# Fitting a helical minibinder to the C2 domain of synaptotagmin-like protein 5

A surface rich in lysine and arginine, with an exposed phenylalanine alongside, poses two chemical problems. A binder must meet flexible positive charges at suitable distances while sheltering an aromatic ring from water. The target here, the C2 domain of rat synaptotagmin-like protein 5, presents such a surface.

Target sequence: VTGEILLHISYCYKTGGLYIFVKNCRNLAIGDEKKQRTDAYVKSYLLPDKTRNNKRKTKIRTGTNPEFNETLKYTISHTQLETRTLQLSVWHYDRFGRNSFLGEVEIAFDSWNFENPCDEWF

Starting binder, 75 residues: SLILEIIKYLIKVPAKSKKEYLEIHDNISDMAEENKDLSEEEKILYYSLARFILINADNSSEIIKYLKELYKKLA

In silico complex, binder last:
């Protein structure tokens, strides 16, 4: 597992909107050794819910330092959010469904300070 | 045709773990959901394959047996 992911996480108390802005990754491993390329996407869950309805995905971007600039959104009360852990995993896309794992981060929200959101590398 | 390629590849290179089969089932389900060009019969085939893999994710030999039988019927 290599590489880092740049995120901006914010929450709107009025609407219950959790916004995960996935900016870019850097130093990802090569996913396709024959072509020496990576076609990356980011997949998210708000754990412990691993059902397909709780899954979000970015579009696919080529490169080991891809730029996504996509927002993944959940609607959830602040009280419920404090019991959840954000799991973001980075994958190399394969057209036959044998996607390759490139890395993962977990962010527990059980004391997360939403008042000063900023870009953070993970 | 893509579903036949997927079946053939999984026979040739089976998944190495339950976790990997669970990911494959999830990815095949995404393919069925996201591909606008699939007929209803094709979607049913994708979802049936994904469901079989999900249910039998801890039994690679059962999955391989199913894939071989399915490939014979479709090819």

All structures here are predictions, and each outcome is calculated from them rather than measured.

Initially, the binder's helix 1 lies against the target loop carrying R95, F96 and R98. Helix 2 also reaches that loop and offers acidic side chains to the target's K43, R52, K55 and K57. Each trial makes replacements in the running best, beginning with this binder, and is compared with it.

## Trial 1: E20A and D26G

Replacing E20 with alanine and D26 with glycine has a strongly negative predicted effect. In helix 2, E20 pairs with the target's R98, and D26 with its K43, R52 and K55. Both charges disappear, and glycine may also loosen the helix. The variant cannot be placed reliably on the target, and the starting design stays.

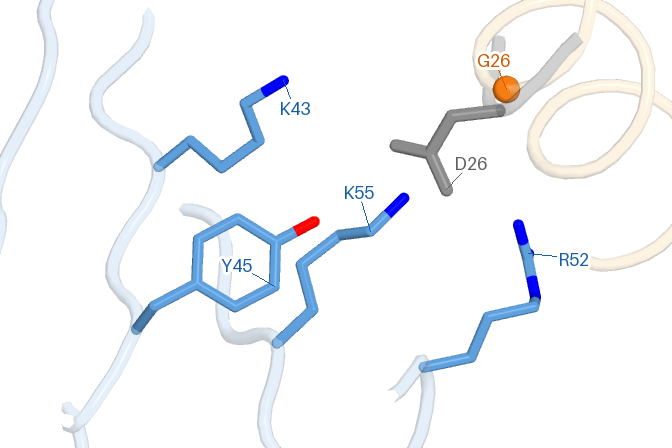
D26G beside the target's K43, Y45, R52 and K55, with the old side chain gray, the new one orange and target residues blue. Each close-up shows one of several predicted models, with close polar atoms joined by dashes; only those that persist from model to model count as bonds in the text.

## Trial 2: E34D

With E34D, predicted affinity is much higher. Glutamate and aspartate both form a salt bridge from helix 2 to the target's K57, while the binder's L10 loosens against the target's R98. The shorter acid may hold its charge in place with less flexibility, but the contacts do not explain so large a gain. D34 enters the running best.

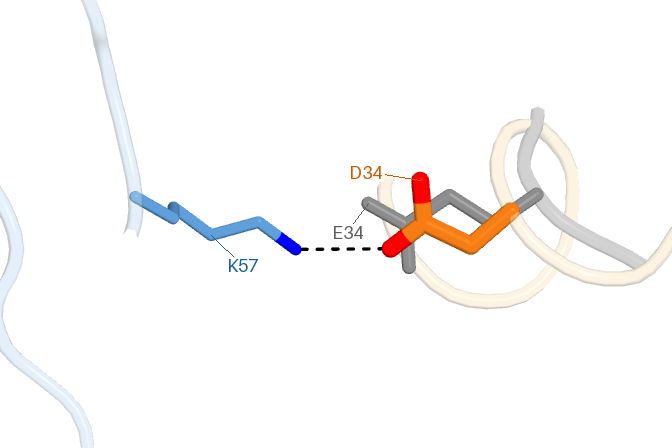
E34D with the target's K57.

## Trial 3: P14A and E23D

P14A and E23D together lower predicted affinity sharply. P14, in the loop after helix 1, grazes the target's R98, and E23 in helix 2 rests against its W91. Alanine could relax the loop, and aspartate has less reach. Without a dependable model of the complex, neither explanation can be preferred, and both replacements are dropped.

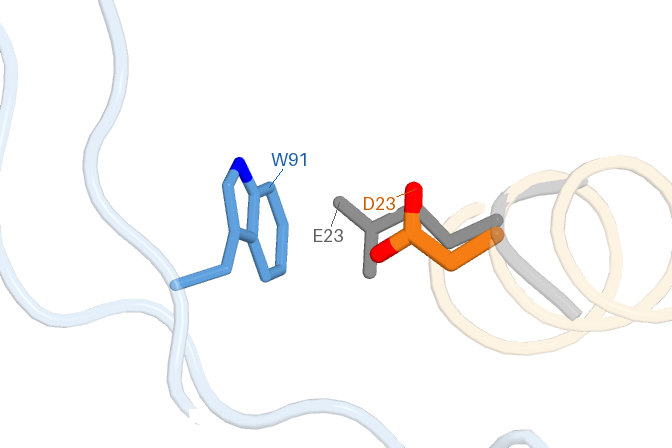
E23D near the target's W91, with the variant laid onto the earlier design's pose.

## Trial 4: I6A, L10K, E23R and D30E

The predicted effect of I6A, L10K, E23R and D30E is strongly negative. Alanine trims I6, which covers the target's F96. Positive charges replace L10, near the target's R98, and E23, against its W91. Glutamate lengthens D30, the partner of the target's R52, K55 and K57. Any of these could contribute. The binding arrangement becomes uncertain, and none is kept.

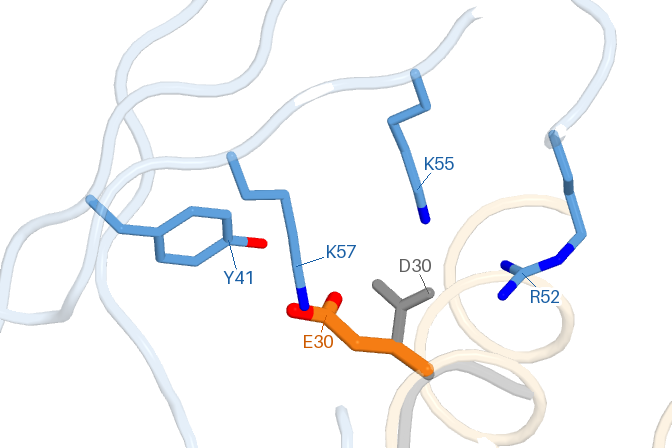
D30E among the target's Y41, R52, K55 and K57, with the variant laid onto the earlier design's pose.

## Trial 5: E5P and E23L

Predicted affinity falls steeply with E5P and E23L. E5 lies against the target's F96, and proline, lacking a backbone NH, could distort helix 1 there. Leucine might suit the target's W91, which E23 touches, but no trustworthy complex emerges to show whether it does. The running best stands.

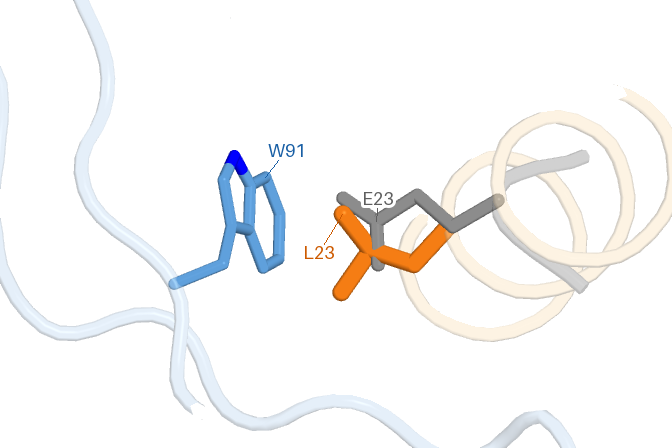
E23L and the target's W91.

## Trial 6: L2H and L10Y

L2H and L10Y have a positive predicted effect. In helix 1, L2 simply leans on the target's F96. Histidine keeps that contact, lies against the target's R95 and hydrogen bonds to it, backbone included. L10 only brushes the target's R98, whereas tyrosine nestles against F96 and R98 and hydrogen bonds to their backbone.

The binder's Y9 and P14 also gain hydrogen bonds to R98, although E5, E23 and I24 lose some packing. Polar rings plausibly suit this loop because they offer both a flat face and a hydrogen bonding group. Both replacements are carried forward, sharing the credit.

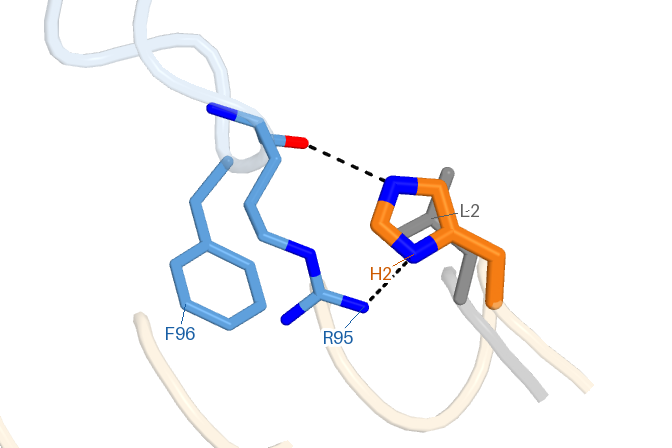
L2H with the target's R95 and F96.

## Trial 7: E5Q, A15I, D30N and E33L

Combining E5Q, A15I, D30N and E33L gives much lower predicted affinity. Q5 hydrogen bonds to the target's R95 where E5 made a salt bridge. N30 still touches the target's K57 but loses D30's bridges to R52 and K55, and L33 gives up R52. Position 15 skims the target's R98 as before. Lost charge pairing is the likely cause, though H2 and Y10 also lose contacts. The set is discarded.

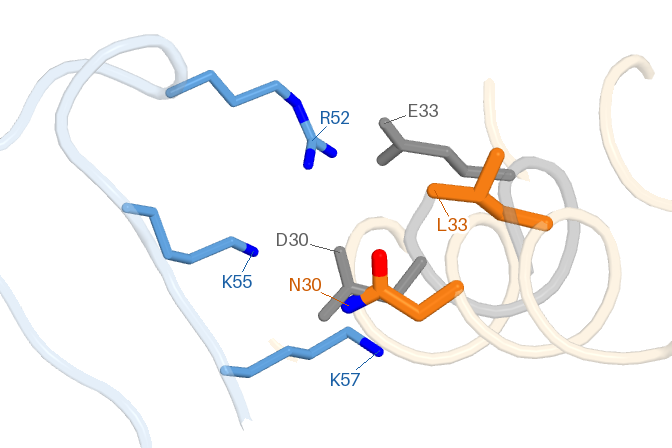
D30N and E33L with the target's R52, K55 and K57.

## Trial 8: D30Y and D34Y

For D30Y with D34Y, the predicted effect is strongly negative. Y30 lies against the target's Y41, K57, I60 and Y93 and hydrogen bonds to its T58 backbone, while Y34 reaches I60. The aspartates' bridges to R52, K55 and K57 vanish, although the binder's D26 picks up K57. The new aromatic contact apparently cannot make up for the lost charges and a looser hold by H2 and Y10. The aspartates stay.

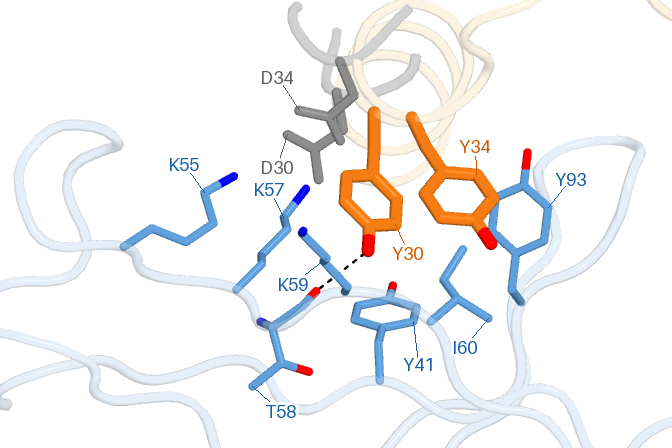
D30Y and D34Y among the target's Y41, K55, K57, T58, K59, I60 and Y93.

## Trial 9: E5D, E23R, I24V and D30S

E5D, E23R, I24V and D30S leave predicted affinity far lower. D5 loses E5's bridge to the target's R95, so shortening an acid can also cost a contact. S30 hydrogen bonds to the target's K57 but surrenders R52 and K55. R23 loses a faint touch on the target's W91, and V24 remains marginal at its G97. The broken salt bridges are the likeliest explanation, and nothing is retained.

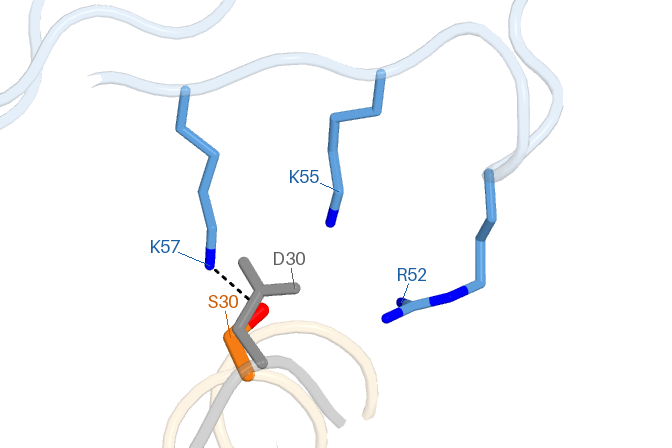
D30S with the target's R52, K55 and K57.

## Trial 10: Y10L and V13N

Predicted affinity is lower with Y10L and V13N. Leucine gives up tyrosine's packing and backbone hydrogen bonds at the target's F96 and R98, and the binder's H2 and Y9 lose contacts too. N13 preserves the hydrogen bond that V13 makes to R98 through its own backbone. This points toward the tyrosine's removal as the cause, without isolating it. The running best is unchanged.

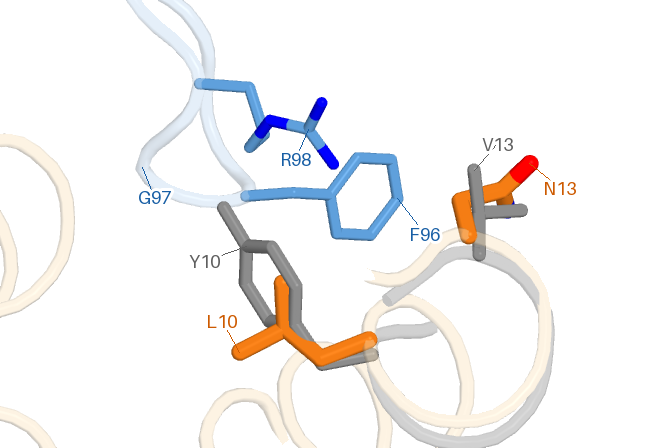
Y10L and V13N beside the target's F96, G97 and R98.

## Trial 11: I64V

I64V leaves predicted affinity about the same. Neither side chain makes a lasting contact with the target from this position in helix 4, so removing a methyl group appears to matter little. The running best keeps isoleucine.

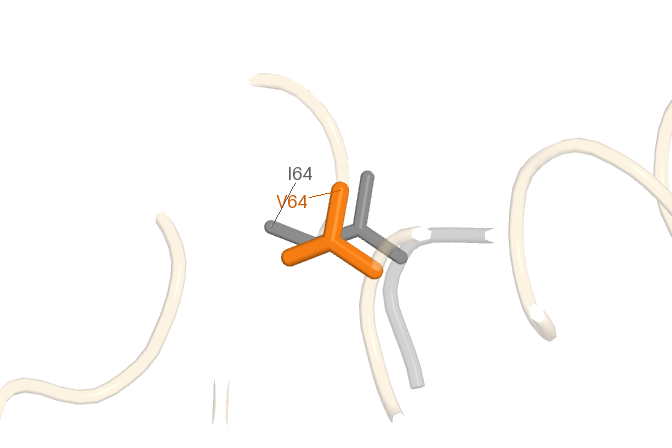
I64V, with no target residue close enough to draw.

## Trial 12: I44E

The predicted effect of I44E is neutral. Position 44, in helix 3, stays off the interface with either residue, although the binder's D30 regains a bridge to the target's K57. Extra negative charge away from the site seems to offer little, and it is not adopted.

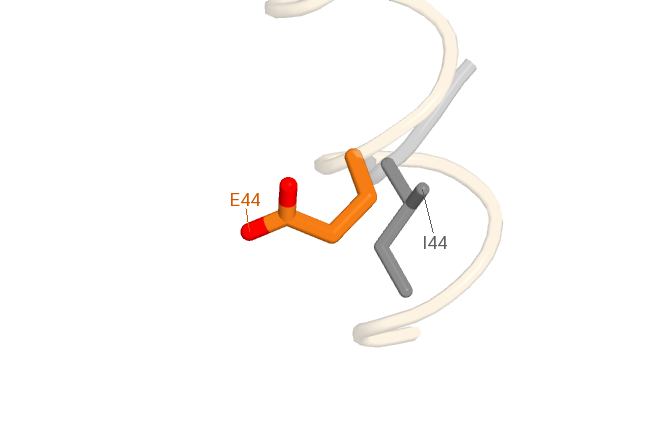
I44E, with no target residue within drawing range.

## Trial 13: Y9L and K12E

Y9L with K12E has a negative predicted effect. In helix 1, leucine still meets the target's F96 but loses Y9's packing and hydrogen bond with R98. Neighboring Y10 also loses part of its hold. Position 12 engages the target in neither form, which suggests that the missing ring matters more. Both replacements are left behind.

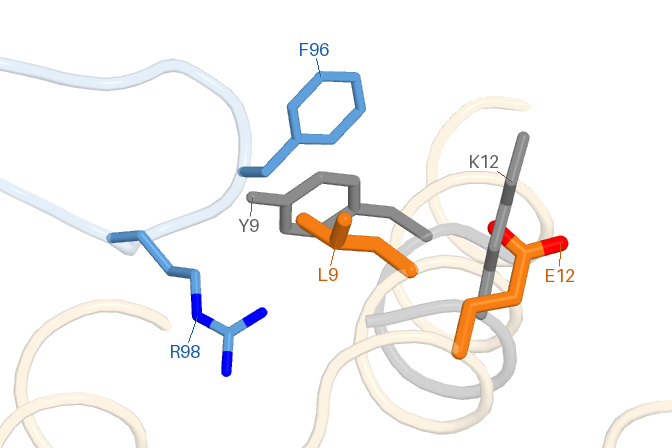
Y9L and K12E with the target's F96 and R98.

## Trial 14: A50S

With A50S, predicted affinity is essentially unchanged. Alanine in helix 3 has no persistent partner on the target, and serine's hydroxyl finds none either. Alanine remains.

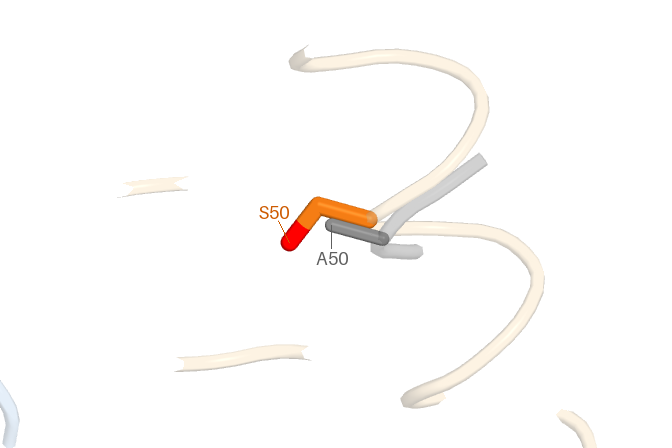
A50S, with no target residue near enough to show.

## Trial 15: V13D, L54N, I64V and A75Q

V13D, L54N, I64V and A75Q raise predicted affinity. In the loop after helix 1, D13 keeps valine's backbone hydrogen bond to the target's R98 and adds a salt bridge. The binder's K16 now sits near that arginine too, a possible source of repulsion. Positions 54, 64 and 75 stay clear of the target, and I64V alone was neutral. D13 is therefore the likeliest contributor, though it is not tested alone. All four join the running best.

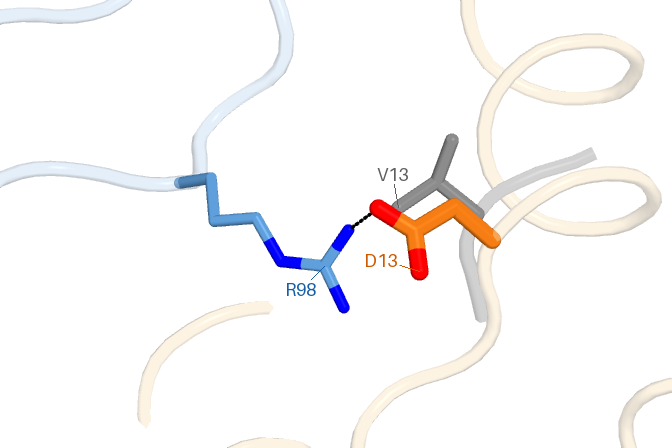
V13D with the target's R98.

## Trial 16: E5Y, E23K, E33M and D34Y

The predicted effect is strongly negative for E5Y, E23K, E33M and D34Y. E5, E33 and D34 pair with the target's R95, R52 and K57 respectively, and all become uncharged. Lysine reverses the charge of E23, at the edge of the target's W91. Poorer charge matching probably explains why no convincing complex is found. The set is rejected.

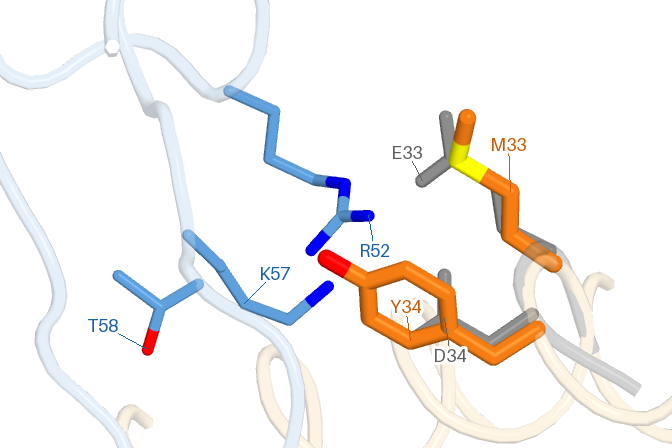
D34Y and E33M near the target's R52, K57 and T58, with the variant laid onto the earlier design's pose.

## Trial 17: I24R

I24R alone makes predicted affinity much lower. Isoleucine in helix 2 only grazes the target's G97, whereas arginine presses against its R98. The binder's E5 and Y10 gain contacts, but H2 loses its hydrogen bonds and packing with the target's R95. A bulky positive side chain beside R98 may disturb how the whole loop sits. Isoleucine stays.

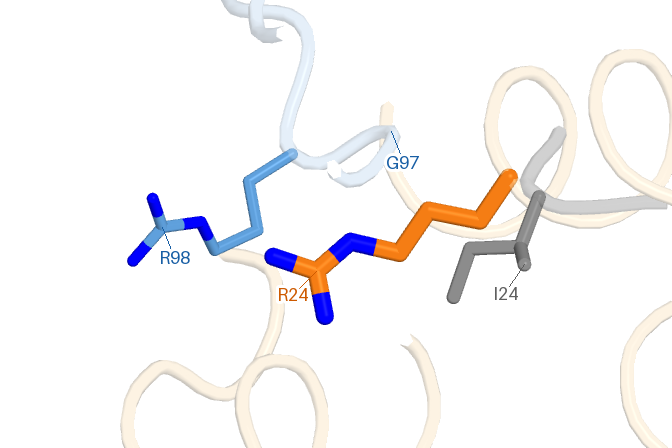
I24R beside the target's G97 and R98.

## Trial 18: K16W, N27T, E33W and D34Y

K16W, N27T, E33W and D34Y bring a large drop in predicted affinity. Tryptophan removes K16's positive charge near the target's R98, but E33 and D34 forfeit the charges that pair with its R52 and K57. Threonine may be too short to reproduce N27's hydrogen bonds to the target's G97 backbone and N99. The complex is too uncertain to apportion blame, and none is kept.

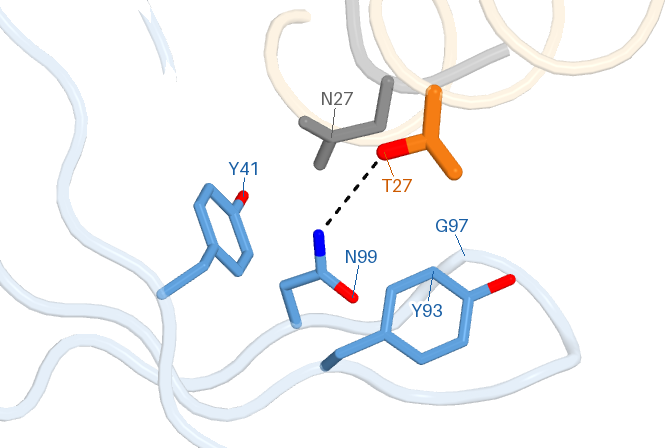
N27T with the target's Y41, Y93, G97 and N99.

## The final design

The overall best comes from trial 15 and carries L2H, L10Y, V13D, E34D, L54N, I64V and A75Q. Its interface is modelled with confidence, and its predicted affinity is much higher than that of the starting binder.

Final sequence: SHILEIIKYYIKDPAKSKKEYLEIHDNISDMAEDNKDLSEEEKILYYSLARFININADNSSEIVKYLKELYKKLQ

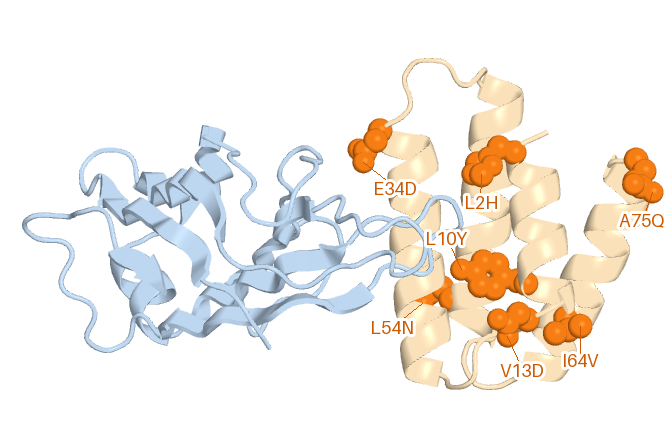
The final complex, with the target pale blue, the binder pale orange and side chains that differ from the start as orange spheres.

## What this target wants from a binder

At the target's loop from R95 to N99, the predictions favor rings that can also hydrogen bond: histidine at binder position 2 and tyrosines at 9 and 10. The binder's I6 and M31 add hydrophobic cover for F96, and N27 bonds to G97 and N99. Acids complete this half of the interface, with E5 facing R95, and D13 and E20 facing R98.

At the target's K43, R52, K55 and K57, the predictions favor the acidic face formed by the binder's D26, D30, E33 and D34. Aspartate over glutamate at position 34 is the only gain established by a single replacement. Most other preferences are inferred from combined changes.

The predictions argue against trading these acids for neutral or aromatic residues, even when new contacts appear, and against arginine at position 24. Every variant altering E23 also fares badly, though always alongside other replacements. Single changes away from the interface, in helices 3 and 4, make little predicted difference.